# Mutating a minibinder against a bacterial GxxExxY protein

An arginine in a loop of the target, a bacterial GxxExxY protein, was the most distinctive residue of the site, contacted by a cluster of side chains and backbone groups from a 92-residue minibinder. Nothing was measured in a laboratory: every structure and outcome here is a computed prediction.

Target sequence: MCNNEDHDLSWRVIGLAIEVHRQLGPGLLERVYEECLCYELQQAGIPFLRQSRLPLRYKATELNCGFLIDLVIDNSLIVEIKSVDQILPVHEAQLLTHLRLSRIPLGLLMNFNTAVLKDGIRRRRV

Starting binder: MKYSSLEEILADPAEIRREMREAVAKLKRRVRREDFSPGQIRWAFNNRMNHPLARALNEMGRRPTRADLERFYEAYAGEFDRGIREILRARR

The predicted pose of the binder on its target:
């Protein structure tokens, strides 16, 4: 678990998210934070794909049933954006499911409805 | 800036084929050790290929759109499908 590139990317992305939170403050809709974070990613030259749809294998069938990842960043990091009073276990379980199905090893759950964004970030690795 | 349009990116097959060879090699190693479904393989392959495209478009001041990704797939569909089948054959 000592890949410096993974640490660098996640720290860069957290830094950009902190800038978004500094400009906007808490209490906005998730979509607003997502758009602003995408702006910051673009300005930083970090490639990303939005709203990536994951397949689910159920028995012998592949289902395309609406597992949407908010952001897949540089083929290596998932970011899920929230604007909620409190992160719940279901939010973390959903992130872990996205990591397992996508086979991307690192994810950040970011709750922008916080006074200090770092207190709203959960990191998970699979 | 190396490219000024999606058409120029798609007309440079050497870069795309290099990325594809790397994607196939990595995924073949993984499917020998892990249980991937065919859909998961296609998703992982597309994810690996779409990010270099996203980077190139970003350098032009654009974000990738669904239409951009569809055009990318269409331009290389035979090669992508062959790469995906090669990965599937390496699966247990």
């Amino acid at each position: 678990m000592c890949n410096n590139e993974d640490h660098d990317l996640s720290w860069r992305v957290i830094g950009l998210a902190i800038e978004v939170h500094r400009q906007l403050g808490p209490g906005l809709l998730e979509r607003v934070y997502e758009e602003c974070l995408c702006y910051e990613l673009q300005q930083a030259g970090i490639p990303f794909l939005r709203q990536s749809r994951l397949p689910l294998r159920y028995k012998a069938t592949e289902l395309n049933c609406g597992f949407l990842i908010d952001l897949v960043i540089d083929n290596s990091l998932i970011v899920e954006i929230k604007s909620v009073d409190q992160i719940l276990p279901v939010h973390e379980a959903q992130l872990l499911t996205h990591l397992r199905l996508s086979r991307i090893p690192l994810g950040l759950l970011m709750n922008f409805n916080t006074a200090v964004l770092k207190d709203g970030i959960r990191r998970r690795r699979v | 800036m190396k490219y000024s349009s999606l058409e120029e990116i798609l007309a440079d097959p050497a870069e795309i084929r290099r990325e594809m060879r790397e994607a196939v090699a990595k995924l073949k190693r993984r499917v020998r050790r892990e249980d991937f479904s065919p859909g998961q393989i296609r998703w992982a392959f597309n994810n690996r290929m779409n990010h270099p495209l996203a980077r190139a478009l970003n350098e032009m001041g654009r974000r990738p759109t669904r239409a951009d990704l569809e055009r990318f797939y269409e331009a290389y569909a035979g090669e992508f499908d062959r790469g995906i089948r090669e990965i599937l054959r390496a699966r247990r």

That arginine, target R103, met binder R30, E34, D35, F36 and Q40. The binder's third helix lay across target strands and loops, and the loop after it reached target Q42. All mutations were in the binder, and each mutant was built on and compared with the current lead, initially the starting design.

## N47Y and N50E

The N47Y/N50E mutant ranked far lower. Binder N47 had hydrogen-bonded to target N75, and N50 had rested against target L49. The mutant could not be placed reliably, but crowding by tyrosine or a charge beside leucine may have been responsible.

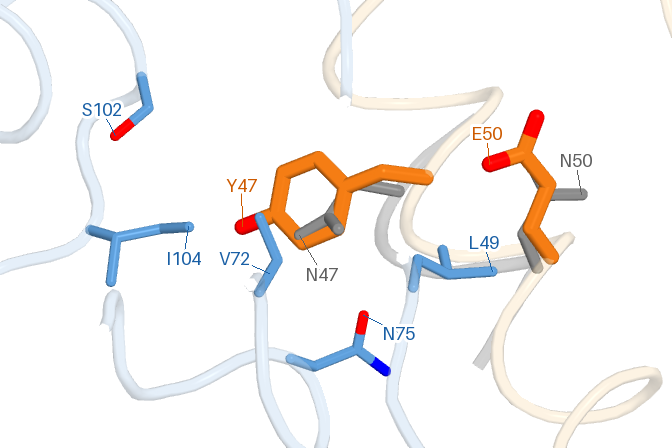
N47Y and N50E near target L49, V72 and N75, with old side chains in gray, new ones in orange and target residues in blue. In every panel, a dashed line is a polar contact in that particular model; the text goes by what most predictions agree on, which may be fewer bonds.

## F36A and G39K

Combining F36A with G39K was predicted to impair binding severely. The binder's F36 ring had lain against target R103, while G39 grazed target P55 and E62. No dependable complex emerged; alanine plausibly offered too little surface, or lysine needed too much room.

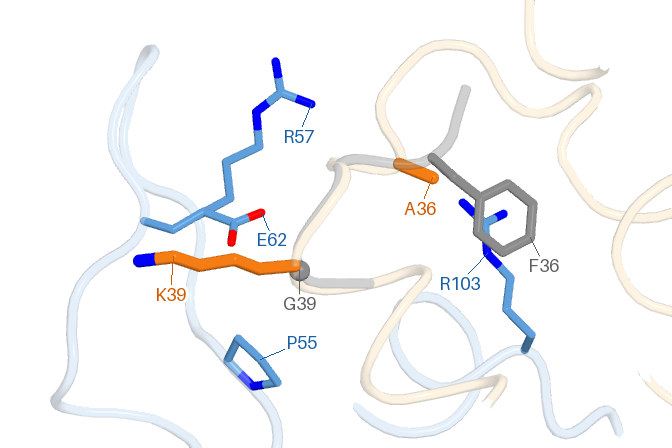
G39K and F36A with target P55, R57, E62 and R103.

## R48H and H51Y

R48H with H51Y came out behind in the prediction. Binder R48 had contacted target N75, and H51 had nestled against target P47, F48 and L49 while hydrogen-bonding to the backbone of V72, D74 and N75. Tyrosine may not have fitted this polar niche, although the mutant's placement was too uncertain to tell.

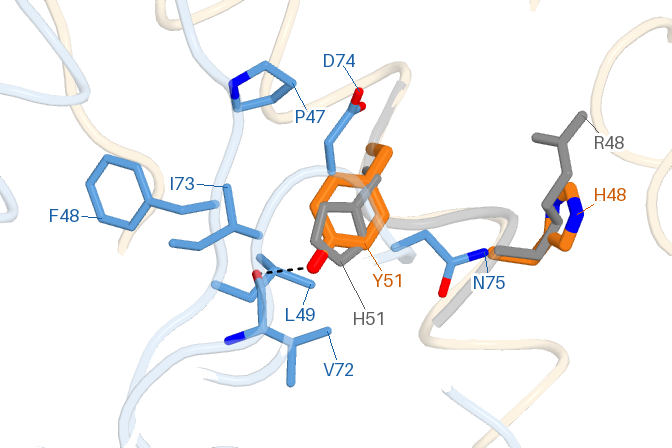
H51Y and R48H beside target P47, V72, D74 and N75.

## R48Y, N50W and G61S

The mutant carrying R48Y, N50W and G61S fell far behind in the prediction. These positions had touched target N75, L49 and Q42, respectively, the last through a hydrogen bond from the glycine backbone. With no trustworthy binding mode, tryptophan's bulk and lost loop flexibility remained only possible causes.

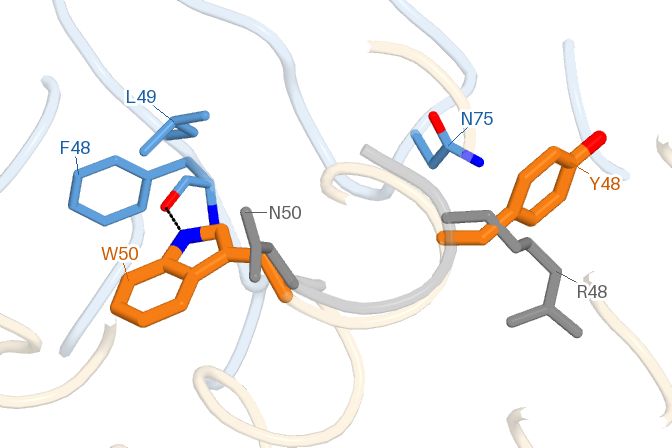
N50W and R48Y with target F48, L49 and N75.

## R30A and N50S

R30A plus N50S also ranked much lower. Alanine could not reproduce the hydrogen bond from binder R30 to the target R103 backbone, and serine offered target L49 less surface than asparagine had. Either loss could have mattered, since the mutant's position was unresolved.

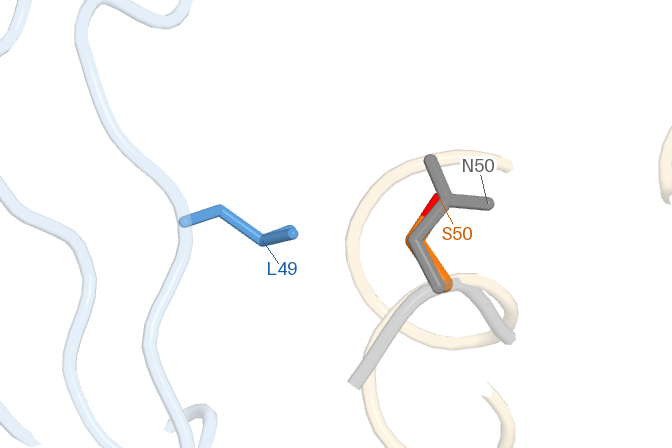
N50S next to target L49.

## W43F and R48Y

W43F together with R48Y was predicted to improve binding greatly, and this mutant became the current lead. Binder W43 had hydrogen-bonded to target S52 and the R53 backbone while touching L54, P55, I69, V72, S102 and I104. Phenylalanine gave up those bonds and sat against target S52, R53, L54, P55 and S102. Binder Y48 contacted target N75, as arginine had.

Elsewhere, binder Q40 gained contact with target R103, and binder D35 lost its salt bridge to target R57. The smaller ring may have seated more comfortably, but neither mutation was tested alone.

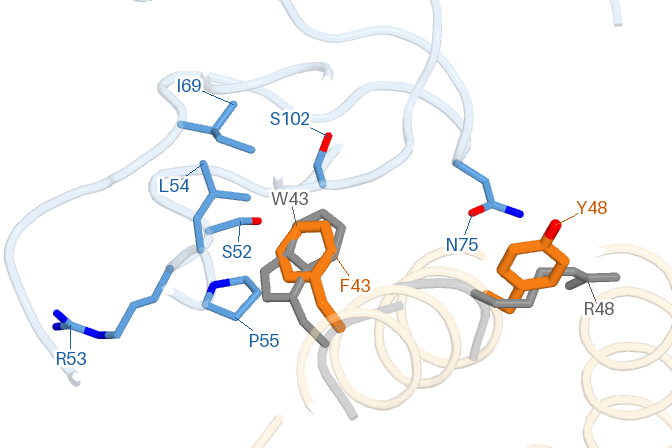
W43F and R48Y with target S52, L54, P55, N75 and S102.

## R33L, G39K and R63Q

Adding R33L, G39K and R63Q left the design far behind in the prediction. Binder R33 had no lasting target contact, whereas R63 had formed a salt bridge with target E35 and a hydrogen bond with Q42. As in the earlier G39K mutant, no reliable arrangement was found, consistent with lysine crowding target P55 and E62.

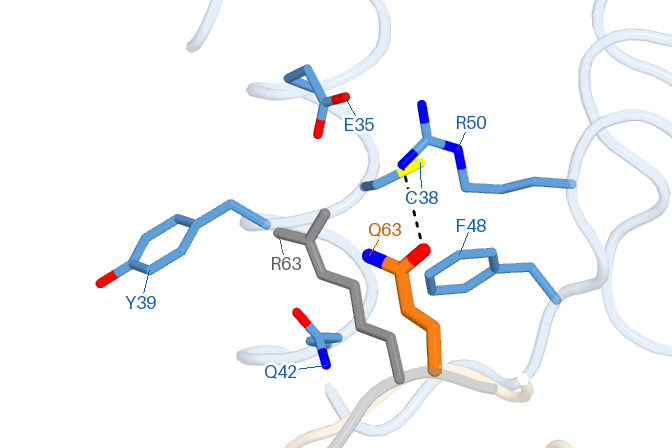
R63Q among target E35, C38, Q42, F48 and R50.

## Q40D, F43V and N58L

A large drop in rank followed Q40D, F43V and N58L. Binder Q40 had hydrogen-bonded to the backbone of target R100 and L101, F43 had covered the patch around target L54, and N58 had touched target Q42. The new contacts could not be established, but aspartate cannot donate hydrogen bonds as glutamine does, and valine probably underfilled the patch.

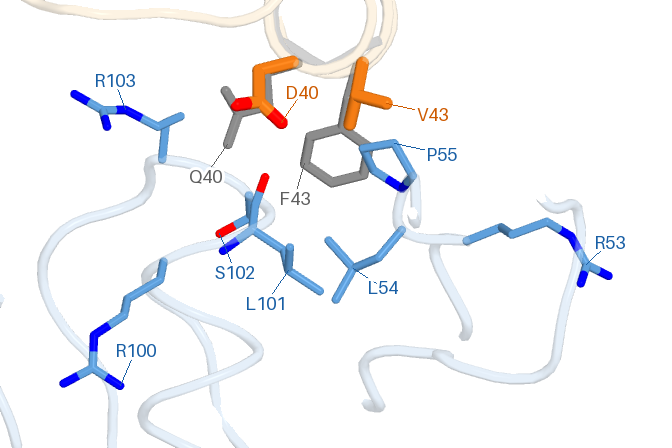
F43V and Q40D, laid onto the earlier design's pose, near target L54, P55, R100 and L101.

## F36W, H51T and R63Q

The F36W/H51T/R63Q mutant ranked higher and took over as the current lead. Binder W36 kept an aromatic face against target R103. T51 retained contact with target P47, D74 and N75 without histidine's backbone hydrogen bonds. Q63 lay against target Q42 and F48, giving up the E35 salt bridge but also removing a positive charge near target R50.

Binder D35 regained target R57 and binder N58 bonded to the target I46 backbone, while the bond from binder N47 to target N75 disappeared. A broader ring on the arginine and less charge repulsion may have outweighed the losses.

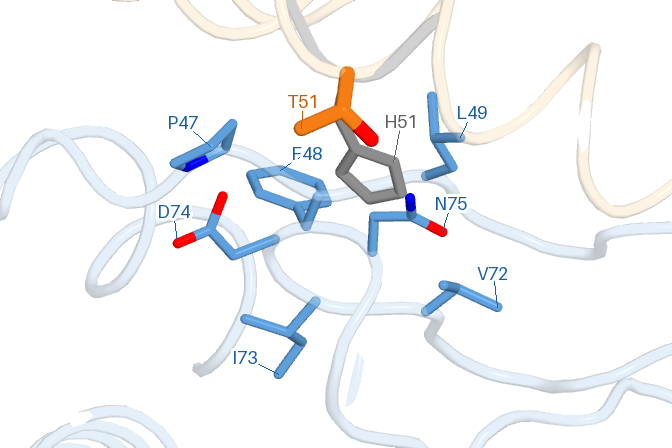
H51T beside target P47, V72, D74 and N75.

## D35T and R42H

D35T and R42H were predicted to impair binding substantially. Binder T35 kept the backbone hydrogen bond to target R103 but lost the salt bridge to R57, and H42 lost arginine's salt bridge to target E62. Binder G39 and Q40 also lost hydrogen bonds, to target E62 and L101. This end of the interface appeared to loosen, despite new contacts from binder N47.

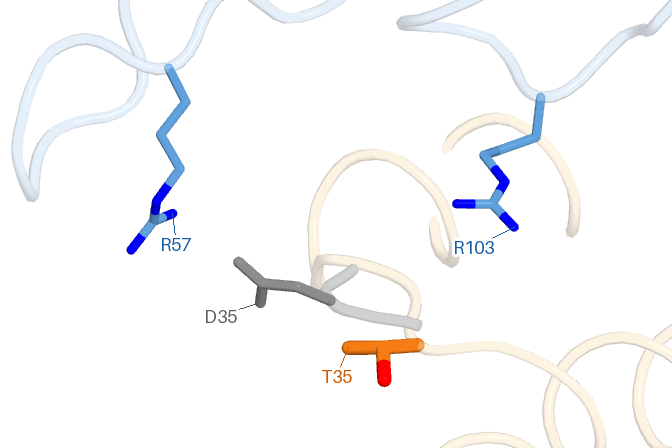
D35T with target R57 and R103.

## N58L and R66Q

N58L paired with R66Q came out ahead in the prediction, giving a new current lead. Binder N58 had hydrogen-bonded to target Q42 and I46; leucine instead fitted against Q42, G45 and F48, a surface that plausibly suited a nonpolar side chain. Binder Q66 reached the target R50 backbone, where arginine had made no persistent contact. The salt bridge from binder D35 to target R57 vanished again, suggesting that it was dispensable.

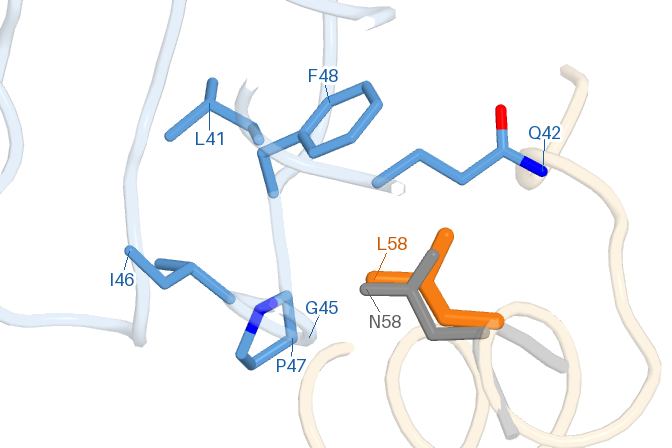
N58L against target Q42, G45, I46 and F48.

## Q40Y and Q63V

With Q40Y and Q63V, the design ranked far lower. Binder Y40 touched target L54 and L101 but lacked glutamine's bonds to the R100 and L101 backbone. V63 stayed against target Q42 and F48 without the hydrogen bond to Q42 that Q63 made in the current lead. Packing apparently did not compensate for the lost polar contacts.

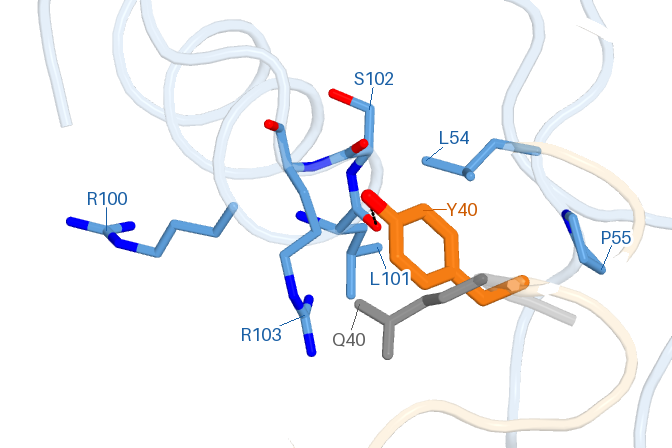
Q40Y near target L54, R100, L101 and R103.

## A54L, R55E and P64E

A54L, R55E and P64E together put the mutant far behind in the prediction. Binder R55 had leaned on target P47 and formed a salt bridge with D74, while A54 and P64 only brushed the target. Although no credible complex was obtained, glutamate at 55 would be expected to repel target D74.

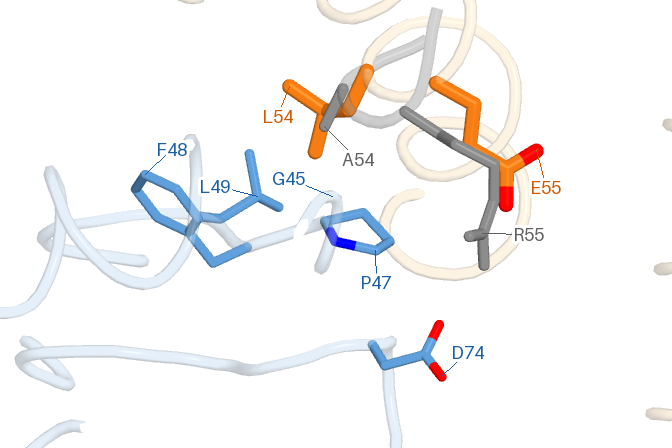
A54L and R55E with target P47, F48, L49 and D74.

## Q40F, N47Q and L58A

A marked impairment of binding was predicted for Q40F, N47Q and L58A. Binder F40 rested on target S102 and R103 without glutamine's backbone bonds, and A58 kept only target G45. Binder R30 and D35 also lost their hydrogen bonds to target R103. A new bond from binder Q47 to target S52 and the restored salt bridge to target R57 seemingly could not offset these losses.

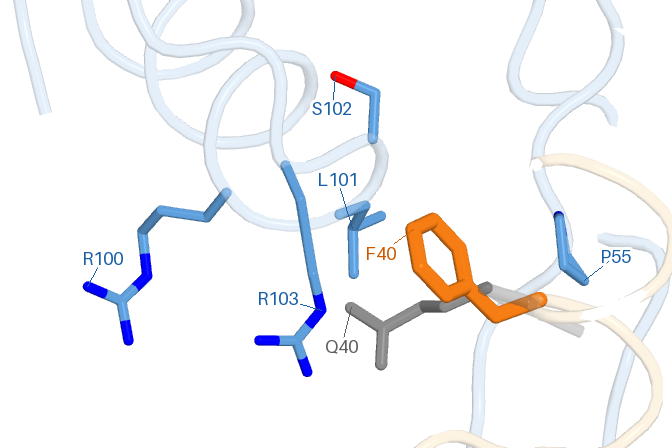
Q40F beside target R100, L101, S102 and R103.

## D35Q, F43M and A54M

The D35Q/F43M/A54M mutant ranked much lower. Binder D35 had held target R103 through its backbone, F43 had covered target L54 and P55, and A54 had lightly touched target P47, F48 and L49. The mutant's orientation was uncertain; losing the flat ring or adding bulk at 54 may have disturbed the fit.

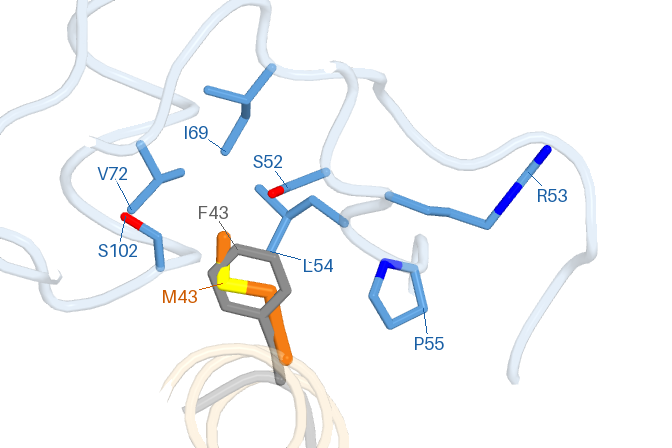
F43M with target S52, L54, P55 and S102.

## W36F, F43W and N47L

W36F, F43W and N47L came out far behind in the prediction. Binder F36 still lay on target R103, W43 regained its bond to the target R53 backbone and its reach to V72 and I104, and L47 packed against target V72 and N75. The contacts did not explain the decline, though it agreed with the earlier gains that included the opposite changes at 36 and 43.

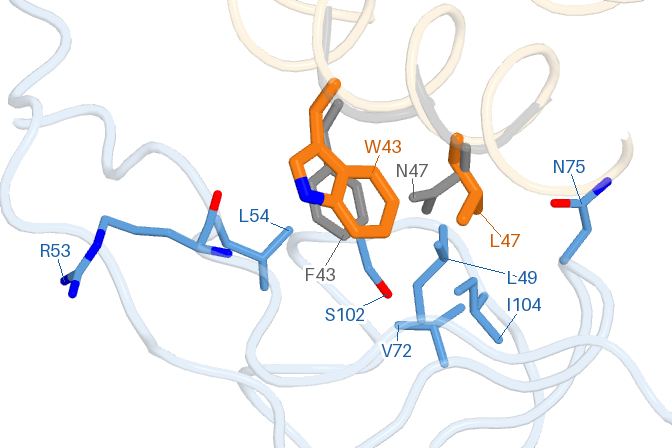
F43W and N47L near target R53, L54, V72, N75 and I104.

## The final design

The best design was the N58L/R66Q mutant, which also carried F36W, W43F, R48Y, H51T and R63Q. It ranked far higher than the start, with a confidently predicted interface.

Final binder: MKYSSLEEILADPAEIRREMREAVAKLKRRVRREDWSPGQIRFAFNNYMNTPLARALLEMGRQPTQADLERFYEAYAGEFDRGIREILRARR

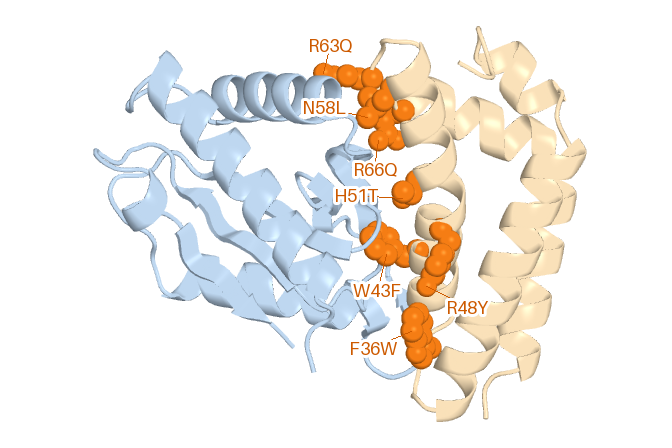
The final complex, with the target in pale blue, the binder in pale orange and side chains that differ from the start as orange spheres.

## What the predictions favored

Because mutations came in groups, these preferences were inferences. Around target R103, the predictions favored a broad aromatic at binder position 36, supported by polar contacts from R30, E34 and D35. Glutamine at binder 40 suited the target R100 and L101 backbone, and phenylalanine at 43 suited the L54 and P55 patch. Further along, they favored a compact threonine at binder 51, a positive R55 facing target D74, leucine at 58 against target F48, and neutral glutamines at 63 and 66 bonding to target Q42 and R50.

Changes to avoid, each seen only in lower-ranked mutants, included lysine at binder 39, aspartate or aromatics at 40, nonaromatic residues at 43, replacement of N47 or N50, bulk at 54 and negative charge at 55.